The target is a thioredoxin-dependent peroxiredoxin from Betaproteobacteria.

Target sequence: MQIDDFVAAATSGKTVKLSELRGKRVLVYFYPKDDTPGCTVEGMDFSRLYAEFQALNCEIFGVSRDSLSSHEKFKCKLEMPFELLSDPDEVLCKQFDVMKLKNSYGKEVMGVERSTFLFDEAGQLLQAWRGVKSAEHAQSVLDYLKSL

Starting antibody Fv, numbered sequentially along each chain: VH: EVQLQESGPSLVKPSQTLSLTCSVTGDSVSDDGWSWIRKFPGNKLEYMGYIDRDGSTYYHPSLKSRISITRDTSKNQYYLQLNSVTTEDTATYYCASQWDGVWGAGTTVTVSS VL: DIVLTQSPATLSVTPGDSVSLSCRASQSIYPALHWYQQKSHESPRLLIKYATLRASGIPSRFSGSGSGTDFTLSINSVETEDFGMYFCQQLDKLPQTFGGGTKLEIK

Modelled complex:
């Protein structure tokens, strides 16, 4: 999978473009939906660990298909210190290949597979985690980053 | 600040349909998930179901054939319809946010002939 | 369905006492548990969300702890306005379920 660049609308009135973030490691985590328990836990964990990611020169962005309005509420509720990217048209989801057919309560639906991608300071994809569980995931990503 | 207010009849006869309205202020009904919860005499709470931001619904299995939850985004309201009520449906009915712990004041509905 | 068992059913205390209320789940719900206070004829008031996070406007004498199956609501130095019903709610699995409640009453 080749990711050269992306652009997305973000919370705090920002637009995020990967090519403008050279010199920093960039962590992008995809989650299914704002406000749900698994996504709340993951957001809380990344928020709790954010200072340690910053100390390793790593910026964090969360991505879901929710609107910017939903993201602003979610970020505020959790006091997230990083921005959330809004992907309602699934542009990023398709680019990162995170849309998967899921069984949800006996129905087959297309949904976002919880996934995380780490880019190095040159914008090259360094590591990908696909199909992860929300619990303990943020810590495992931090541990990987520390091992570099 | 999100606020929820239930409205509807306080008395319904057995075999009729209970219809309740929840008016939402401080948020759009299409931007979150919204539930109905009831409290029986004796203080037992039962989660009845919810409507998600995309309009899809979940219903408690014990209510599956009798319950309908719908919404009207232009009025910023969502609704409970419970068919074929019996005296066992006598309860205080609450509307609530699905995830955020915001509840209405509740409305007491008595099912009696 | 996930069963939430609250204990004790009733807790009689004098203002100024510190108390702990228990909510136990029949299976792990990680931290997906809310705590509420409900007084007669009032809406439930969210105290603690996701086991440990104090809701906006809730006094610091309220705190939550626990994870997995065992959860505790603590009230340090109970005040007269704290008397009423307390219940827990799990949000991990559908249907959501509730504890039977603990009545906090004046001794």

All structures and outcomes here are computed predictions, and none has been tested by experiment.

The first mutant combines heavy Asp32His, Arg53Tyr and Trp99His. In the parent, heavy Asp32 lies near the like-charged target Asp35. Heavy Arg53 forms salt bridges with target Asp35 and Asp66 and a hydrogen bond with Ser70, while heavy Trp99 rests against target Asp35, Thr36 and Pro37. The predicted consequence is that binding worsens greatly. The mutant cannot be placed reliably on the target. Lost charge pairing and packing may both contribute, but the three effects cannot be separated.

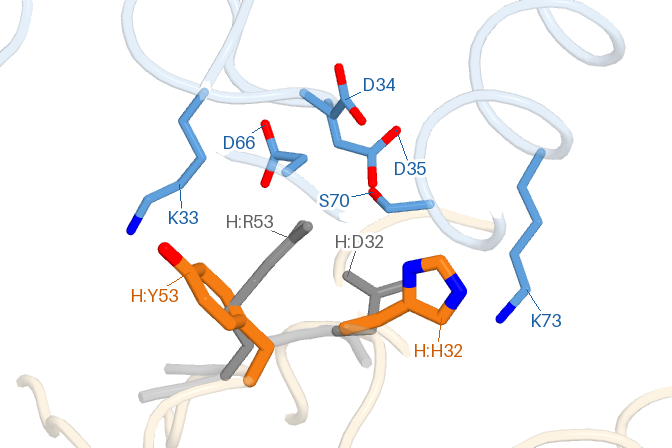
Heavy Arg53Tyr and Asp32His are laid onto the parent's pose near target Lys33, Asp35, Asp66 and Ser70, with old side chains gray, new ones orange and target residues blue. Here and below, any dashes link polar atoms that lie close in one sampled model; a bond that most other predictions lack is treated as absent in the text.

Again from the starting design, heavy Arg53Ile changes only the CDR-H2 arginine that reaches target Asp35, Asp66 and Ser70. I'd call it a loser for predicted binding, by a wide margin. No dependable pose emerges. Isoleucine, like tyrosine, lacks the positive charge that probably suits this acidic patch.

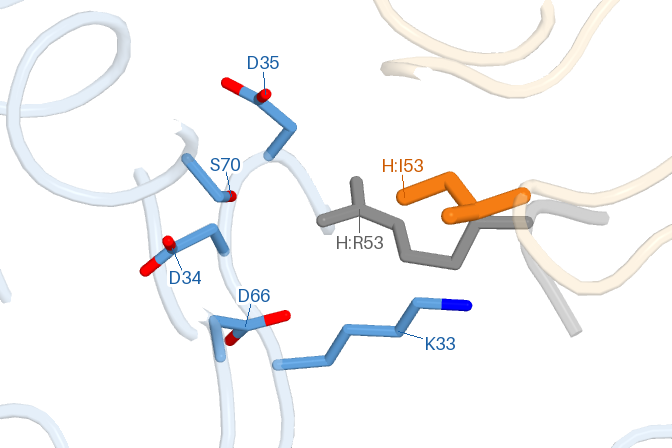
Heavy Arg53Ile is shown with target Asp35, Asp66 and Ser70.

The next mutant carries heavy Asp31Gly, heavy Asp52Lys and light Tyr50Arg. The two aspartates pair with target Lys73 and Lys33, respectively, and the tyrosine lies against target Thr40. The computed result is far weaker binding, with no trustworthy arrangement of the complex. A lysine facing target Lys33 could be repelled, though any of the substitutions might be responsible.

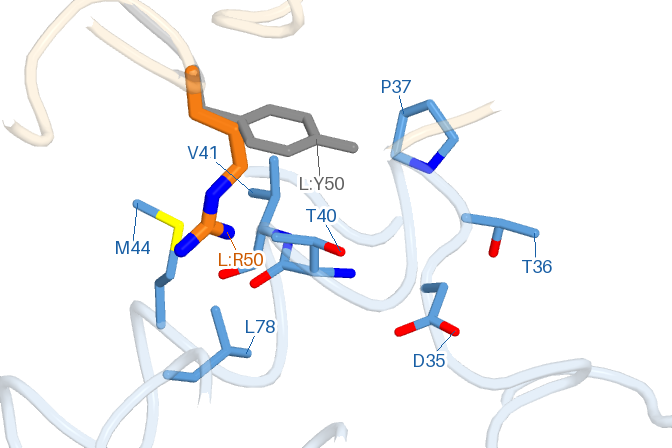
Light Tyr50Arg is laid onto the parent's pose near target Thr40, Met44 and Leu78.

Light Asp92Phe replaces a CDR-L3 residue that has no consistent contact with the target. With this substitution, the modelled association seems to hold. The new ring only grazes target Pro37, probably too lightly to matter, and the starting design remains the parent.

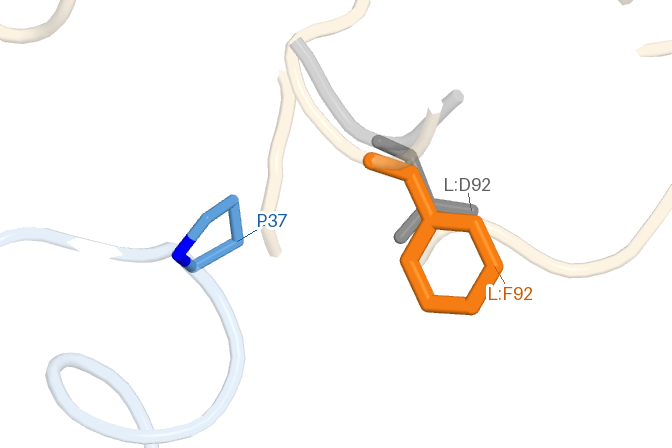
Light Asp92Phe is shown with target Pro37.

Heavy Asp100Gly removes a CDR-H3 side chain that lies against target Lys77 and forms a salt bridge with it, while also sitting near target Asp35. With glycine in place, the binder is predicted to fall far short of the parent. Its placement is uncertain. The salt bridge may be worth more than any relief from repulsion by target Asp35, and glycine may also loosen the loop.

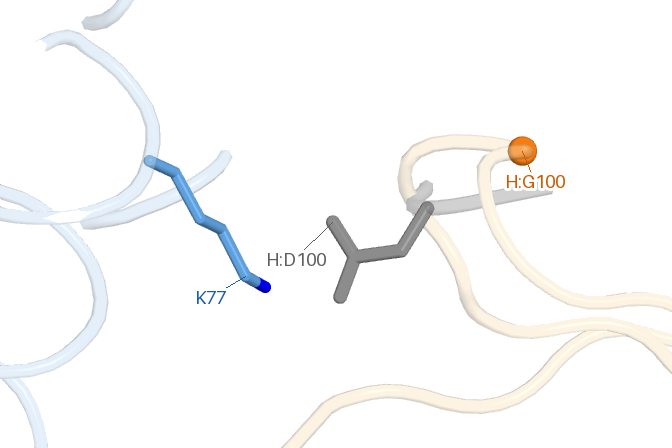
Heavy Asp100Gly is shown with target Lys77.

Heavy Asp31Tyr, Arg53Tyr and Trp99Tyr put a tyrosine in each heavy-chain CDR. In the parent, the aspartate pairs with target Lys73, the arginine with target Asp35 and Asp66, and the tryptophan covers target Asp35 through Pro37. For this trio, predicted binding worsens sharply. There is no reliable pose to inspect. Losing the arginine could be enough, given the isoleucine mutant, but the other two substitutions are not tested alone.

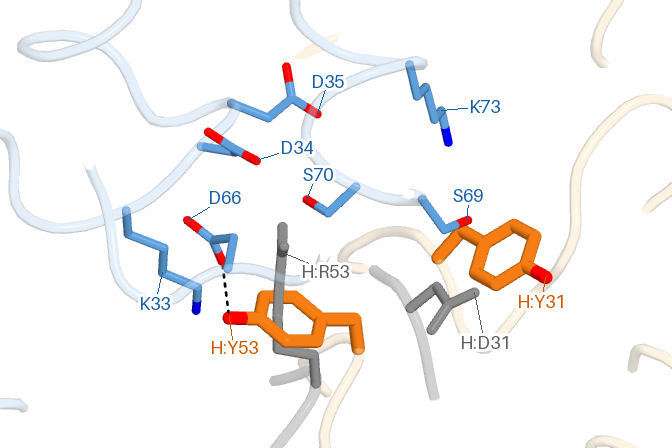
Heavy Arg53Tyr and Asp31Tyr are shown with target Asp35, Asp66, Ser70 and Lys73.

Light Ala32Leu enlarges a CDR-L1 residue that just brushes target Pro37. I'd call this one a winner for predicted binding, and it becomes the parent. The leucine settles against target Pro37, Thr40 and Val41, probably covering nonpolar helix surface that alanine cannot reach. Elsewhere, light Tyr50 gains target Leu78, while heavy Arg53 loses its bridge to target Asp66 and approaches the like-charged Lys33. Heavy Trp99 and Asp100 also give up some packing.

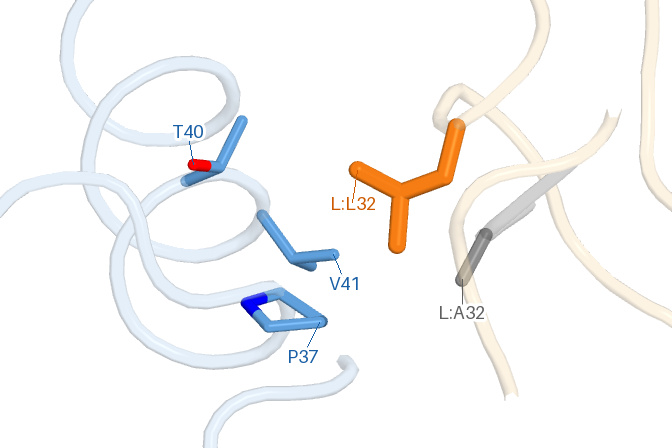
Light Ala32Leu is shown with target Pro37, Thr40 and Val41.

On this parent, heavy Asp100Glu lengthens the side chain paired with target Lys77. The computation gives much weaker binding and no credible pose. Since glutamate keeps the charge and still fares badly, as glycine does, the position probably needs the particular reach and geometry of aspartate.

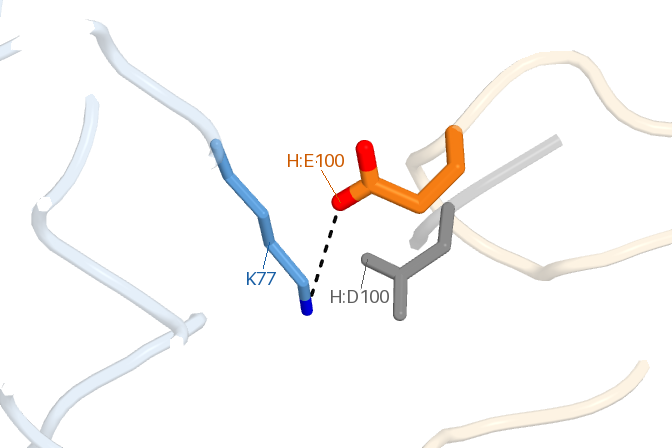
Heavy Asp100Glu is shown with target Lys77.

Light Pro31Gln alters a CDR-L1 residue that now rests on target Met44. With glutamine, the modelled association seems to improve, and the substitution is carried forward. Glutamine keeps that contact and adds a hydrogen bond to target Asp45, while neighboring light Tyr30 gains target Val41 and Ala135. Both the amide and a loop freed from proline's constraint may help.

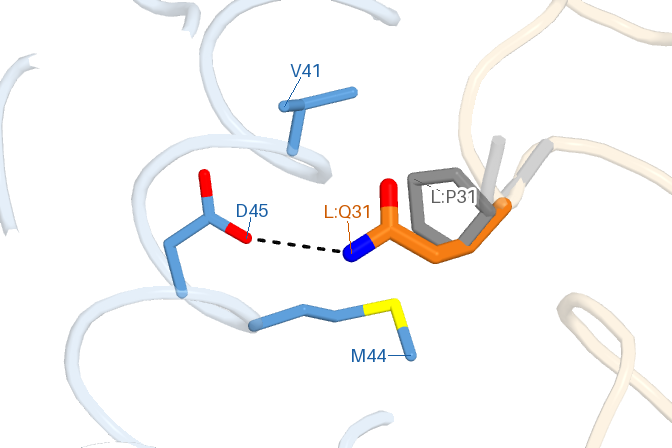
Light Pro31Gln is shown with target Val41, Met44 and Asp45.

Heavy Asp31Ser, light Tyr50Phe and light Asp92Phe come together next. In the parent, heavy Asp31 hardly reaches target Lys73, light Tyr50 contacts target Thr40, Met44 and Leu78, and light Asp92 skims target Pro37. With all three in place, the binder is predicted to outbind the parent, and all are kept.

The serine hydrogen-bonds to target Lys73, light Phe50 adds target Lys77 to the tyrosine's contacts, and light Phe92 sits against target Pro37. Light Leu53 also gains target Glu79, and heavy Asp100 is no longer close to target Asp35. Better nonpolar packing is a plausible reason, but no single substitution can take the credit. Recall that light Asp92Phe alone is neutral in the starting design.

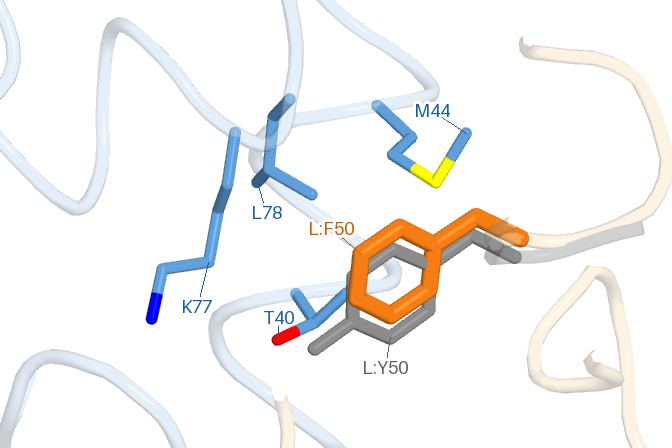
Light Tyr50Phe is shown with target Thr40, Met44, Lys77 and Leu78.

Light Phe50Asp replaces the CDR-L2 ring lying among target Thr40, Met44, Lys77 and Leu78. The consequence is a steep drop in predicted binding. No reliable complex results, probably because a short, charged side chain gives up the ring's packing and is costly to bury on a largely nonpolar patch.

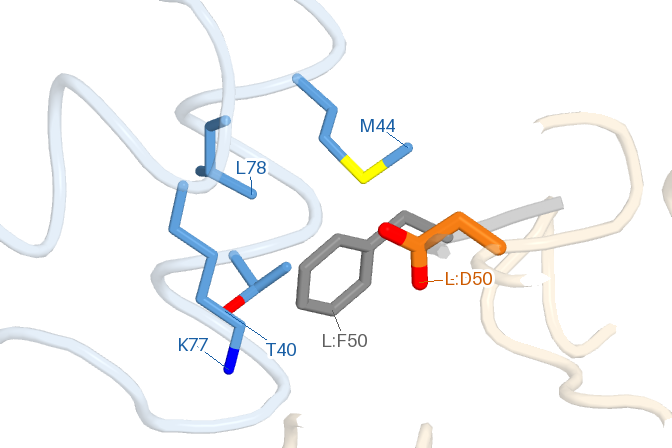
Light Phe50Asp is shown with target Thr40, Met44, Lys77 and Leu78.

Light Leu53Phe changes another CDR-L2 residue, which touches target Leu78 and Glu79. I'd call it a loser for expected binding, so leucine stays. The ring keeps both contacts and adds target Met44, but light Lys49, in the framework, loses its hydrogen bond to the backbone of target Lys77. The extra bulk may displace its neighbors, so an added contact need not be a net gain.

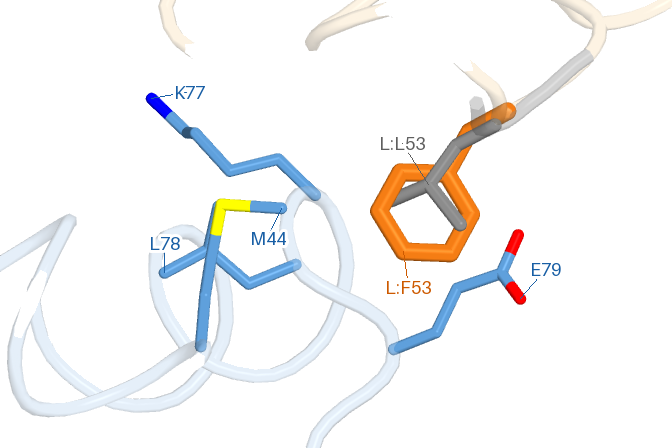
Light Leu53Phe is shown with target Met44, Lys77, Leu78 and Glu79.

Light Tyr30Ala shortens the CDR-L1 residue that spans target Val41 and Ala135. Computed binding is weaker than the parent's. Alanine keeps only target Val41, which suggests that the ring's reach toward Ala135 is useful.

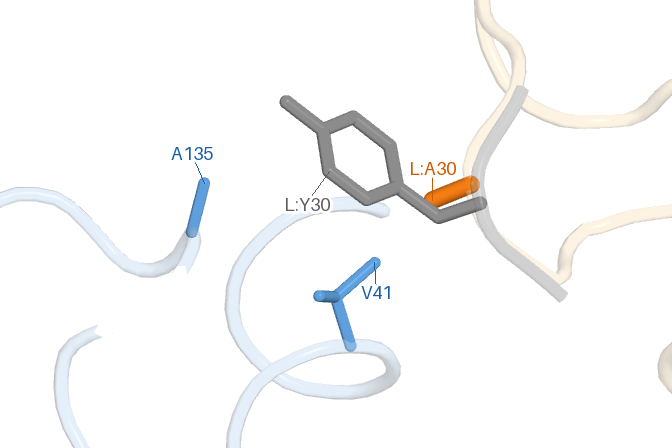
Light Tyr30Ala is shown with target Val41 and Ala135.

Light Tyr30Lys replaces the same tyrosine, against target Val41 and Ala135, with a long, charged side chain. With lysine, the modelled association seems to deteriorate. Again only the contact with target Val41 survives, so length alone apparently cannot stand in for a broad, rigid ring.

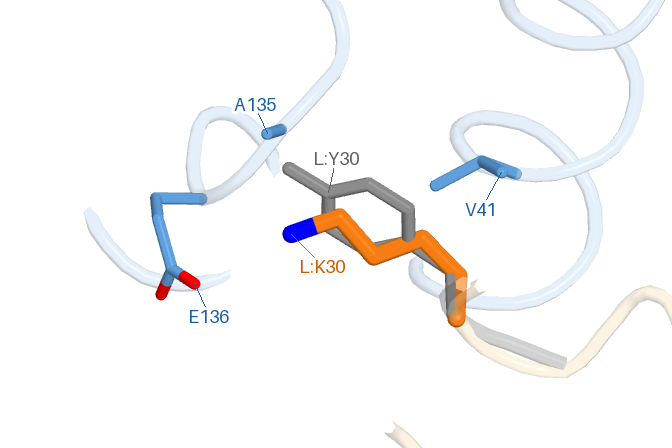
Light Tyr30Lys is shown with target Val41, Ala135 and Glu136.

The best design carries heavy Asp31Ser and light Pro31Gln, Ala32Leu, Tyr50Phe and Asp92Phe. It is predicted to bind far better than the starting design, and its interface is modelled with confidence.

Final sequences: VH: EVQLQESGPSLVKPSQTLSLTCSVTGDSVSSDGWSWIRKFPGNKLEYMGYIDRDGSTYYHPSLKSRISITRDTSKNQYYLQLNSVTTEDTATYYCASQWDGVWGAGTTVTVSS VL: DIVLTQSPATLSVTPGDSVSLSCRASQSIYQLLHWYQQKSHESPRLLIKFATLRASGIPSRFSGSGSGTDFTLSINSVETEDFGMYFCQQLFKLPQTFGGGTKLEIK

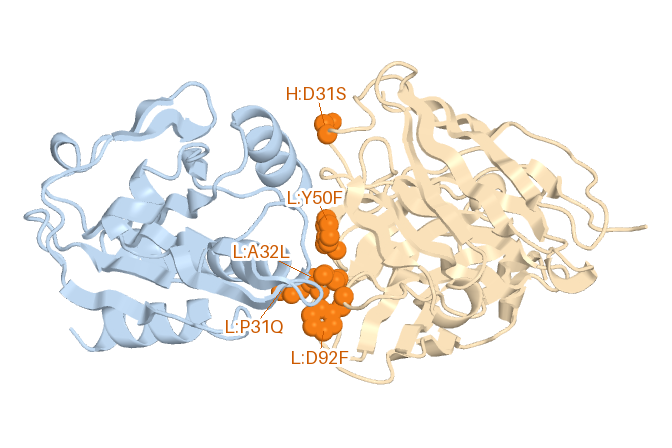
The whole final complex is shown with the target pale blue, the binder pale orange and side chains that differ from the start as orange spheres.

On the light chain, the predictions favor nonpolar cover for the target's helices: Leu32 on target Pro37 and Thr40, Phe50 among target Thr40, Met44, Lys77 and Leu78, and Leu53 beside target Leu78 and Glu79. They also favor the ring of light Tyr30 across target Val41 and Ala135, and light Gln31 as a hydrogen-bond partner for target Asp45. The gain from light Phe50, light Phe92 and heavy Ser31 is seen only as a group.

On the heavy chain, they favor keeping Asp100 opposite target Lys77 and keeping Arg53, although in the final model this arginine lies against target Lys33 and hydrogen-bonds to the backbone of Asp34 instead of forming its original salt bridges. Heavy Asp27 and Asp52 pair with target Lys73 and Lys33, and heavy Trp99 covers target Asp35 through Pro37, but none of these is tested alone. The predictions argue against removing the charge at heavy 53, shortening or lengthening heavy 100, placing a charge at light 50, enlarging light 53 to phenylalanine, or giving up the ring at light 30.